The target was a bacterial HD domain-containing protein.

Target sequence: MKTKQIYEEYMIPKNLQEHMLRVAALAEVLLENWTKGNIDKSEIIKACLFHDIAKPITFDPVKQLQYGMSYKDIERLKQLQERLKTKYGIVEHDVSVAICKEIGLSEAAVNIVSLSEWANIPRLLEENNLNSLVEIYCDMRIGPKGILSLKARLLDLERRVPSKNHEIYFSNGNLLEEKIKNNVQIDVNSITDQQINSSFQDLLDFIF

Starting minibinder sequence: MKIEDFLKLSVDEQKKVVVQYLEGGAENEDERRIFAAVYGKYYGEDDGISQFAGEIRQEILEMDEEEFNKKIEKLRKELE

Structure prediction before any mutation:
Amino acid sequence: MKTKQIYEEYMIPKNLQEHMLRVAALAEVLLENWTKGNIDKSEIIKACLFHDIAKPITFDPVKQLQYGMSYKDIERLKQLQERLKTKYGIVEHDVSVAICKEIGLSEAAVNIVSLSEWANIPRLLEENNLNSLVEIYCDMRIGPKGILSLKARLLDLERRVPSKNHEIYFSNGNLLEEKIKNNVQIDVNSITDQQINSSFQDLLDFIF
Amino acid sequence: MKIEDFLKLSVDEQKKVVVQYLEGGAENEDERRIFAAVYGKYYGEDDGISQFAGEIRQEILEMDEEEFNKKIEKLRKELE
């Protein structure tokens, strides 16, 4: 089953498809230039492609009409939401992990998705879990309109996300980025949206 | 949940409801207003909240009761 077919089955909106594709494409660039450590390139890419696959369970169906969704698709969305919530619960992250199992991702890729939270960085650094660190880094580097430096992304989030913990988020981000830099043979800040976007069609056609 | 019903809950129960909306989304306007009263912004796909969901969950759960009640009081006033 192709990535594109899975995105259609789970009703992933275009902007979210592009986000996950960009995250996977950035991971491809880093992993093609990876110099050290045991890294599971294939499983990282799969995790990136589907790490937010359950996001639609959080949507308000009525608001989707305002975004141009047809009445037929709104009804389909409601049915999808009910099915997933009944089967897997209401916590988006847990449902994303469950969908990744359902579509046949390996235990390794499912574990990367399961550990994909910024709060896990200190644990993952201590454990030297490079696979999950790459996924988390790439996810943060991709903003709504494309790639940003880690600093620019964290500054943008500081302005938009009410939290008392932004100093900690920056500290963890710095440690994470230094870890990534030590394992790649490129300037992580030289990577462009053009490089990332060039991979979209191949990633959409990827077969699982 | 409707705002009226939410306001009848204990503080601990109210925090859990707000965390439920954080983790599963808000399905109607009452739920969006409940979440926004505590968090300060509507839950939405463009606000970046999902990047720090685990930390925000703990911030809500650990919020001082007096601070939490002040946020909920603003919600009561908006109903009037």
């Amino acid at each position: 089953m192709k990535t594109k077919q899975i995105y259609e089955e789970y009703m992933i909106p275009k902007n979210l498809q592009e986000h996950m594709l960009r995250v996977a494409a950035l991971a491809e660039v880093l992993l093609e230039n990876w110099t050290k450590g045991n890294i599971d390139k294939s499983e990282i890419i799969k995790a990136c492609l589907f790490h937010d696959i359950a996001k639609p369970i959080t949507f308000d169906p009525v608001k989707q009409l305002q975004y141009g969704m047809s009445y037929k698709d709104i009804e389909r969305l409601k049915q999808l939401q009910e099915r997933l919530k009944t089967k897997y619960g209401i916590v988006e992250h847990d449902v994303s992990v469950a969908i990744c199992k359902e579509i046949g991702l390996s235990e390794a890729a499912v574990n990367i998705v399961s550990l994909s939270e910024w709060a896990n960085i200190p644990r993952l650094l201590e454990e030297n879990n490079l696979n999950s660190l790459v996924e988390i880094y790439c996810d943060m580097r991709i903003g709504p309109k494309g790639i940003l430096s880690l600093k620019a992304r964290l500054l943008d989030l500081e302005r938009r996300v009410p939290s008392k913990n932004h100093e900690i988020y920056f500290s963890n981000g710095n440690l994470l980025e230094e870890k990534i830099k030590n394992n790649v043979q490129i300037d992580v800040n030289s990577i462009t949206d053009q490089q990332i976007n060039s991979s979209f069609q191949d990633l959409l056609d990827f077969i699982f | 949940m409707k705002i009226e019903d939410f306001l009848k809950l204990s503080v601990d129960e109210q925090k859990k409801v707000v965390v439920q909306y954080l983790e599963g989304g808000a399905e109607n306007e009452d739920e969006r207003r409940i979440f926004a009263a505590v968090y300060g912004k509507y839950y939405g796909e463009d606000d970046g909240i999902s990047q720090f969901a685990g930390e925000i969950r703990q911030e809500i759960l650990e919020m001082d009761e007096e601070e939490f009640n002040k946020k909920i009081e603003k919600l009561r006033k908006e109903l009037e």

All structures described here, and all gains, losses and ties in binding, were computed rather than measured.

G25W/K41Y/S50Q/F52I was tried first, and predicted binding dropped sharply. In the starting binder, F52 had packed against a largely hydrophobic target patch including W118, M140, L157 and Y169, while K41 had hydrogen-bonded to the backbone of target R160. G25 and S50 had only grazed the target. The variant could not be placed reliably, so no single mutation could be blamed.

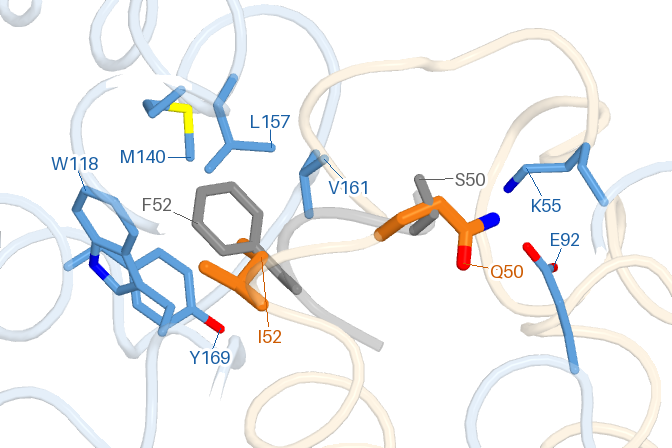
F52I and S50Q near target K55, W118, M140, L157 and Y169, with old side chains gray, new ones orange and target residues blue. Throughout, dashed lines are the polar contacts of just the one model drawn; the text counts only contacts that most of the models share.

The modelled affinity conferred by Q51L trailed that of the running best, still the starting design. Binder Q51 had rested against target M140 and L157. Leucine would seem to suit those nonpolar neighbors, but no dependable pose emerged, and the loss went unexplained.

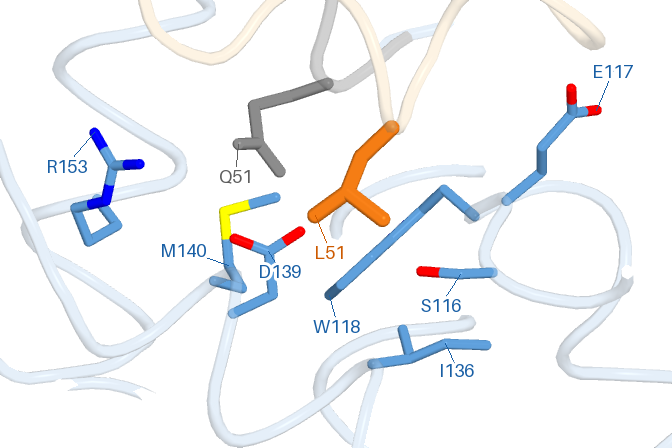
Q51L with target S116, E117, W118, D139 and M140.

The E45M/E59K variant's predicted grip was much looser than before. Binder E45 had made little contact, whereas E59 had hydrogen-bonded to target S163, N165 and the K164 backbone. Lysine cannot accept hydrogen bonds as glutamate does, which may have mattered, although the variant's position on the target was uncertain.

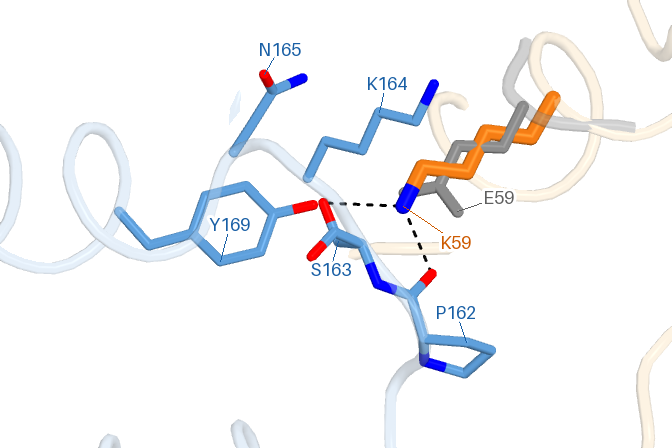
E59K beside the target loop from P162 to N165.

Relative to the running best, A53R was predicted to favor complex formation, and it was carried forward. Binder A53 had lacked any steady contact, and the longer arginine just reached target H93. So faint a contact did not by itself account for the gain.

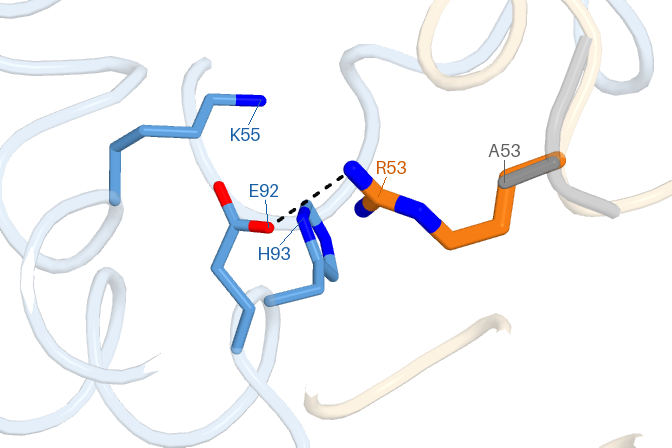
A53R with target K55, E92 and H93.

With E23M/K41D/D46Y/Q51F installed, the binder was expected to be inferior. Binder M23 kept a backbone hydrogen bond with target E92 but lost the packing on V91, and D41 gave up the contacts with target R160 and P162. Y46 traded a salt bridge to target R160 for packing around L16 and F59, while F51 lay against target D139 and M140. The new aromatic contacts apparently did not offset the losses.

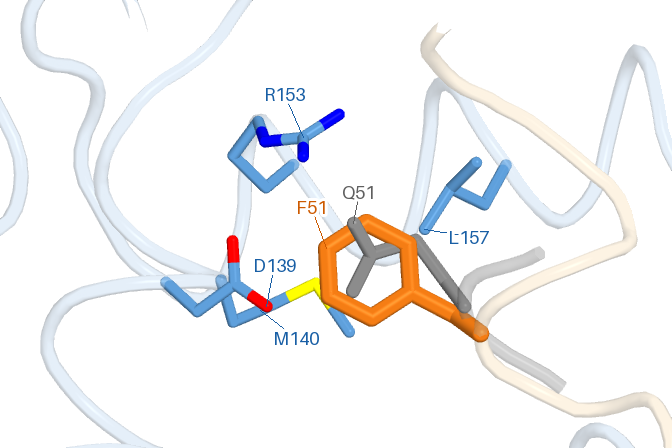
Q51F with target D139, M140, R153 and L157.

For predicted binding, Y39R/G54S was beneficial, and both mutations joined A53R in the running best. Binder R39 replaced tyrosine's packing on target P162 with a hydrogen bond to its backbone. S54 hydrogen-bonded to target E117 through both backbone and side chain, where glycine had scarcely made contact. Elsewhere, binder I49 gained packing on target V161, and binder E67 lost its salt bridge to target K164. The added hydrogen bonds plausibly helped, but neither mutation was tested alone.

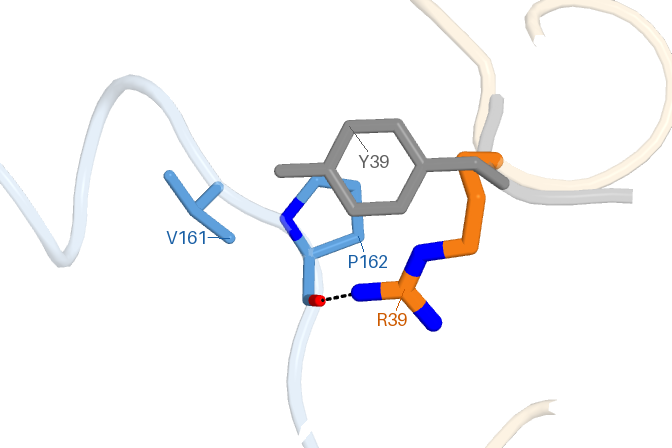
Y39R with target V161 and P162.

When A26V/Y43P/D47P/R53A was tried, modelled binding fell steeply. Binder V26 stayed peripheral, and P43 lost tyrosine's packing on target V161 and P162. P47 still touched target H19 but no longer hydrogen-bonded to it. Reverting binder R53 removed the hydrogen bond and packing it had by then established with target H93. Binder Q51 and S54 also lost hydrogen bonds, suggesting a wider disturbance of their helix.

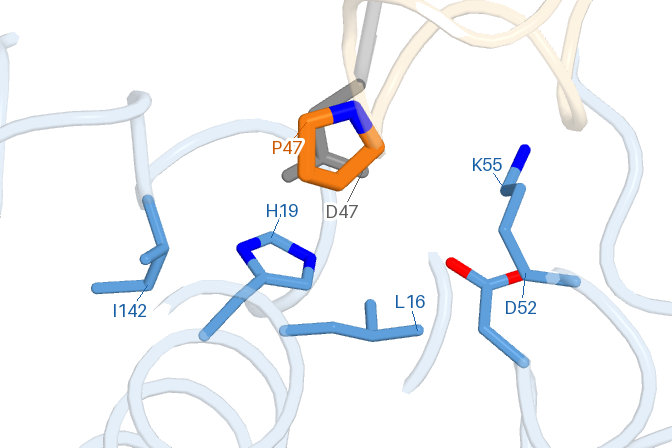
D47P with target L16, H19, D52 and K55.

The computed affinity conferred by Q20A/A26L/Q51D/E59L fell far short of the running best, and the binder adopted a different pose. Its A20 lost the packing on target I90, and L26 found no lasting partner. Binder Q51 had hydrogen-bonded to target S116, W118 and D139; D51 instead paired with target R153 and R160, close to the like-charged D156. L59 exchanged hydrogen bonds to target S163 and N165 for packing around L157 and Y169. The new contacts evidently did not replace the original arrangement.

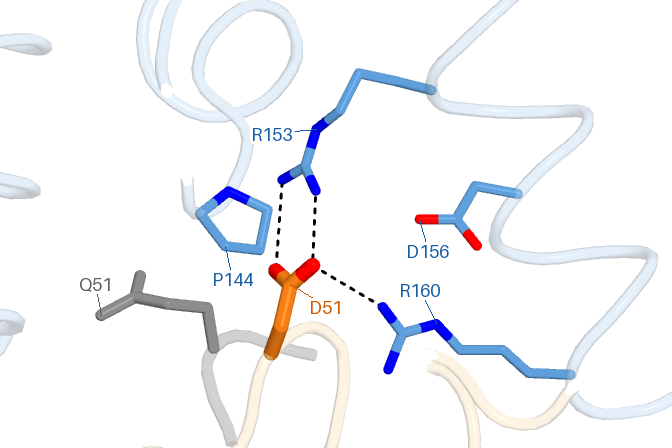
Q51D with target P144, R153, D156 and R160, the old binder laid onto the new pose.

The E45D variant's modelled grip was about as tight as before, and the mutation was not kept. Binder E45 had packed on target F59 and hydrogen-bonded to Q64, whereas the shorter aspartate lay against target K55. Binder D47 and Q51 picked up packing on target P144 and W118, respectively. The contacts of this loop position appeared exchangeable, at least between acidic residues.

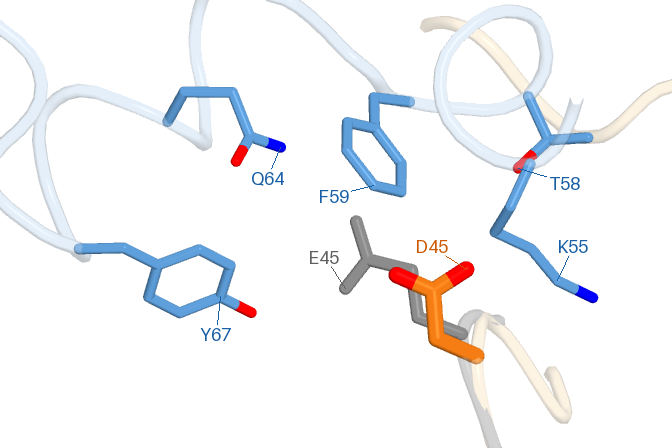
E45D with target K55, F59, Q64 and Y67.

Relative to the running best, A26R/G48E was predicted to strongly disfavor complex formation. Binder R26, like alanine, only skimmed target T58 and D60. G48 had sat lightly against target M140 and R153, but E48 made no steady contact, and neighboring I49 lost its packing on target V161. There may have been too little room for glutamate, although the contacts did not establish this.

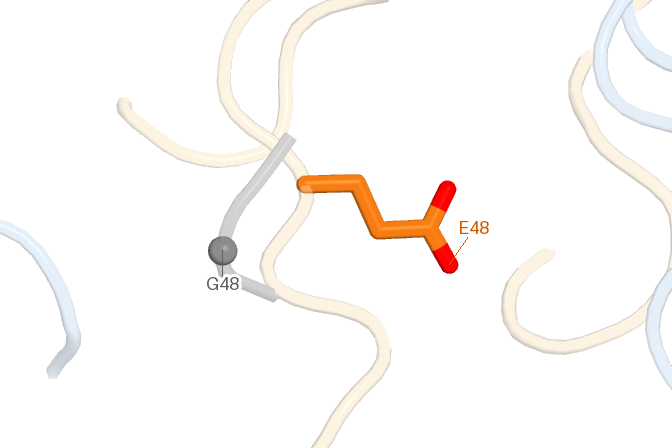
G48E with the old binder laid onto the new pose and no target residue near enough to be drawn.

With D46N/F52L installed, the binder was expected to be markedly inferior. The neutral N46 lost the salt bridge to target R160. Binder L52 still packed on target W118 and Y169 but no longer reached M140 or L157. Hydrogen bonds from binder Q51 to target S116 and from the S54 backbone to target E117 also disappeared. The two mutations' contributions could not be separated.

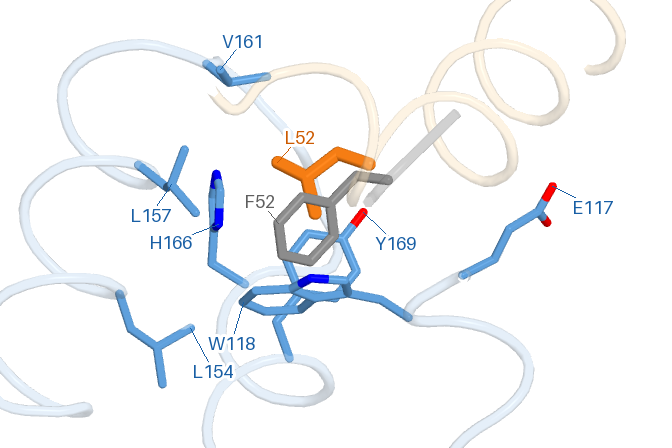
F52L with target W118, L157, H166 and Y169.

For predicted binding, R53L was highly detrimental. Binder R53 had packed on and hydrogen-bonded to target H93, whereas leucine only brushed target E117. Binder Q51 also lost hydrogen bonds to target S116 and the W118 backbone. Together with the earlier advantage over alanine, this single substitution suggested that the site needed a long, polar side chain.

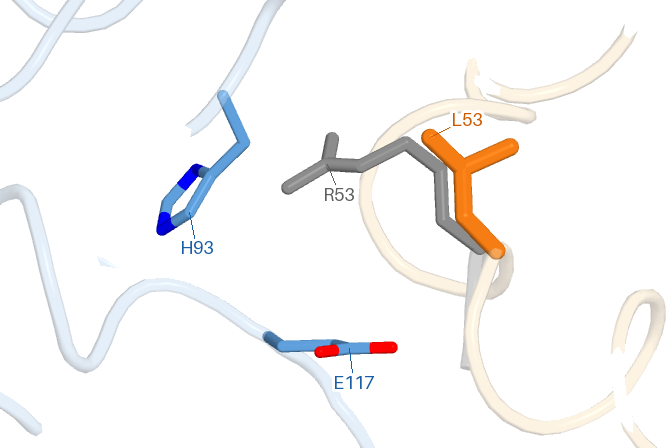
R53L with target H93 and E117.

E27D/D46E/F52Y/E55K was tried next, and binding dropped substantially in the model. Binder E27 and D46 had formed salt bridges with target K85 and R160, respectively, while F52 and E55 had both packed on target Y169. The mutations altered the reach of two acids, added a hydroxyl at a hydrophobic patch and reversed a charge. Without a trustworthy pose, the cause remained open.

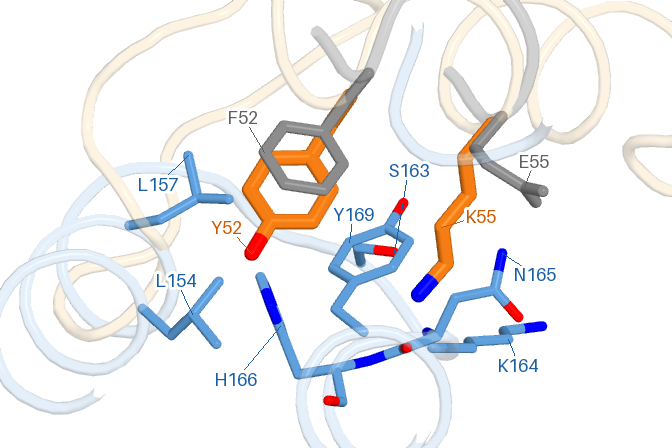
F52Y and E55K near target L157, N165, H166 and Y169, the variant laid onto the earlier design's pose.

The predicted affinity conferred by E27Q/Q51L/F52L/E55D exceeded that of the running best, and all four mutations were carried forward. Binder Q27 exchanged the salt bridge to target K85 for hydrogen bonds to the backbone of target I57 and F59. L51 gave up glutamine's side-chain hydrogen bonds but packed on target E117, W118, D139 and M140, keeping its backbone bond with W118. L52 again contacted target W118 and Y169, and D55 retained Y169 while losing A119. Both leucines had appeared in unfavorable variants, so their effects probably depended on the surrounding sequence; the earlier F52L result may also have reflected the accompanying D46N.

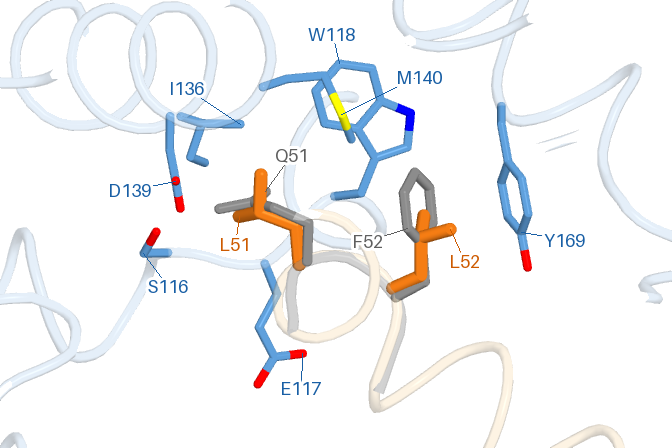
Q51L and F52L with target E117, W118, D139, M140 and Y169.

The D55L/I56S variant's computed grip was far looser than before. Binder D55 had packed on target Y169, and I56 had lightly touched target V161. Removing a charge and a nonpolar side chain from adjacent helix positions left no reliable pose, and these modest contacts did not explain the size of the drop.

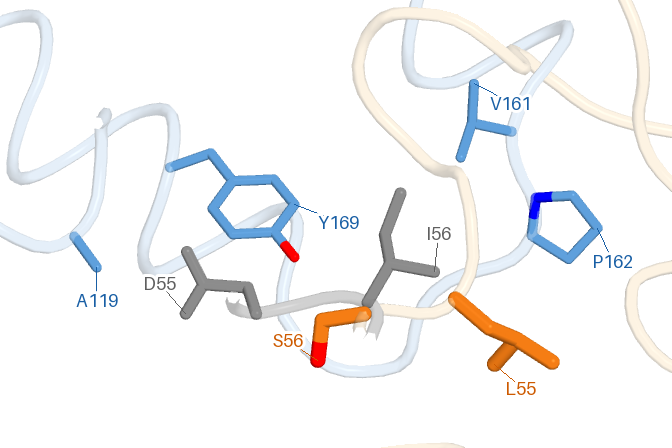
D55L and I56S near target A119, V161, P162 and Y169, the variant laid onto the earlier design's pose.

The best design overall carried E27Q/Y39R/Q51L/F52L/A53R/G54S/E55D. It had a confidently modelled interface and was predicted to bind far better than the starting design.

Final sequence: MKIEDFLKLSVDEQKKVVVQYLEGGAQNEDERRIFAAVRGKYYGEDDGISLLRSDIRQEILEMDEEEFNKKIEKLRKELE

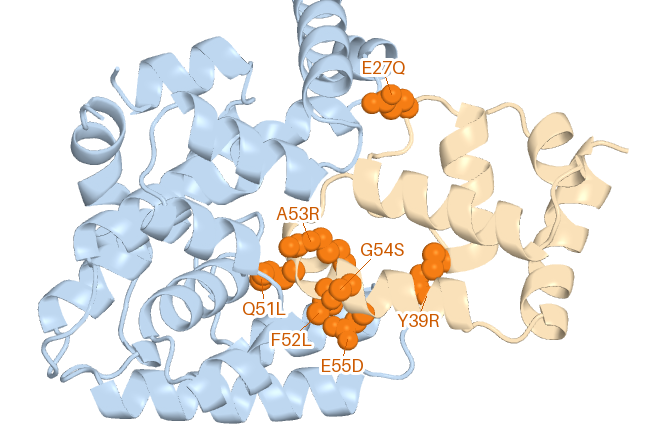
The final complex, with the target pale blue, the binder pale orange and side chains that differ from the start as orange spheres.

The predictions favored an interface centered on the binder's fourth helix. Arginine at binder position 53 had the clearest support, ultimately engaging target H93 and forming a salt bridge with E117, which S54 also hydrogen-bonded. Leucines at 51 and 52 covered target W118, M140 and Y169, although they were favorable only in a combined variant. The best design kept acids at binder 46, 47, 55 and 59, facing target R160, H19/R153, Y169 and S163/N165, respectively. Outside that helix, binder Q27 and R39 donated hydrogen bonds to the target backbone, E23 paired backbones with target E92, and R32 formed a salt bridge with target D60.

The predictions most directly disfavored alanine or leucine at binder position 53. On weaker evidence from combined mutations, they also argued against removing the acids at 46, 55 or 59, placing proline at 43 or 47, or replacing G48 with glutamate.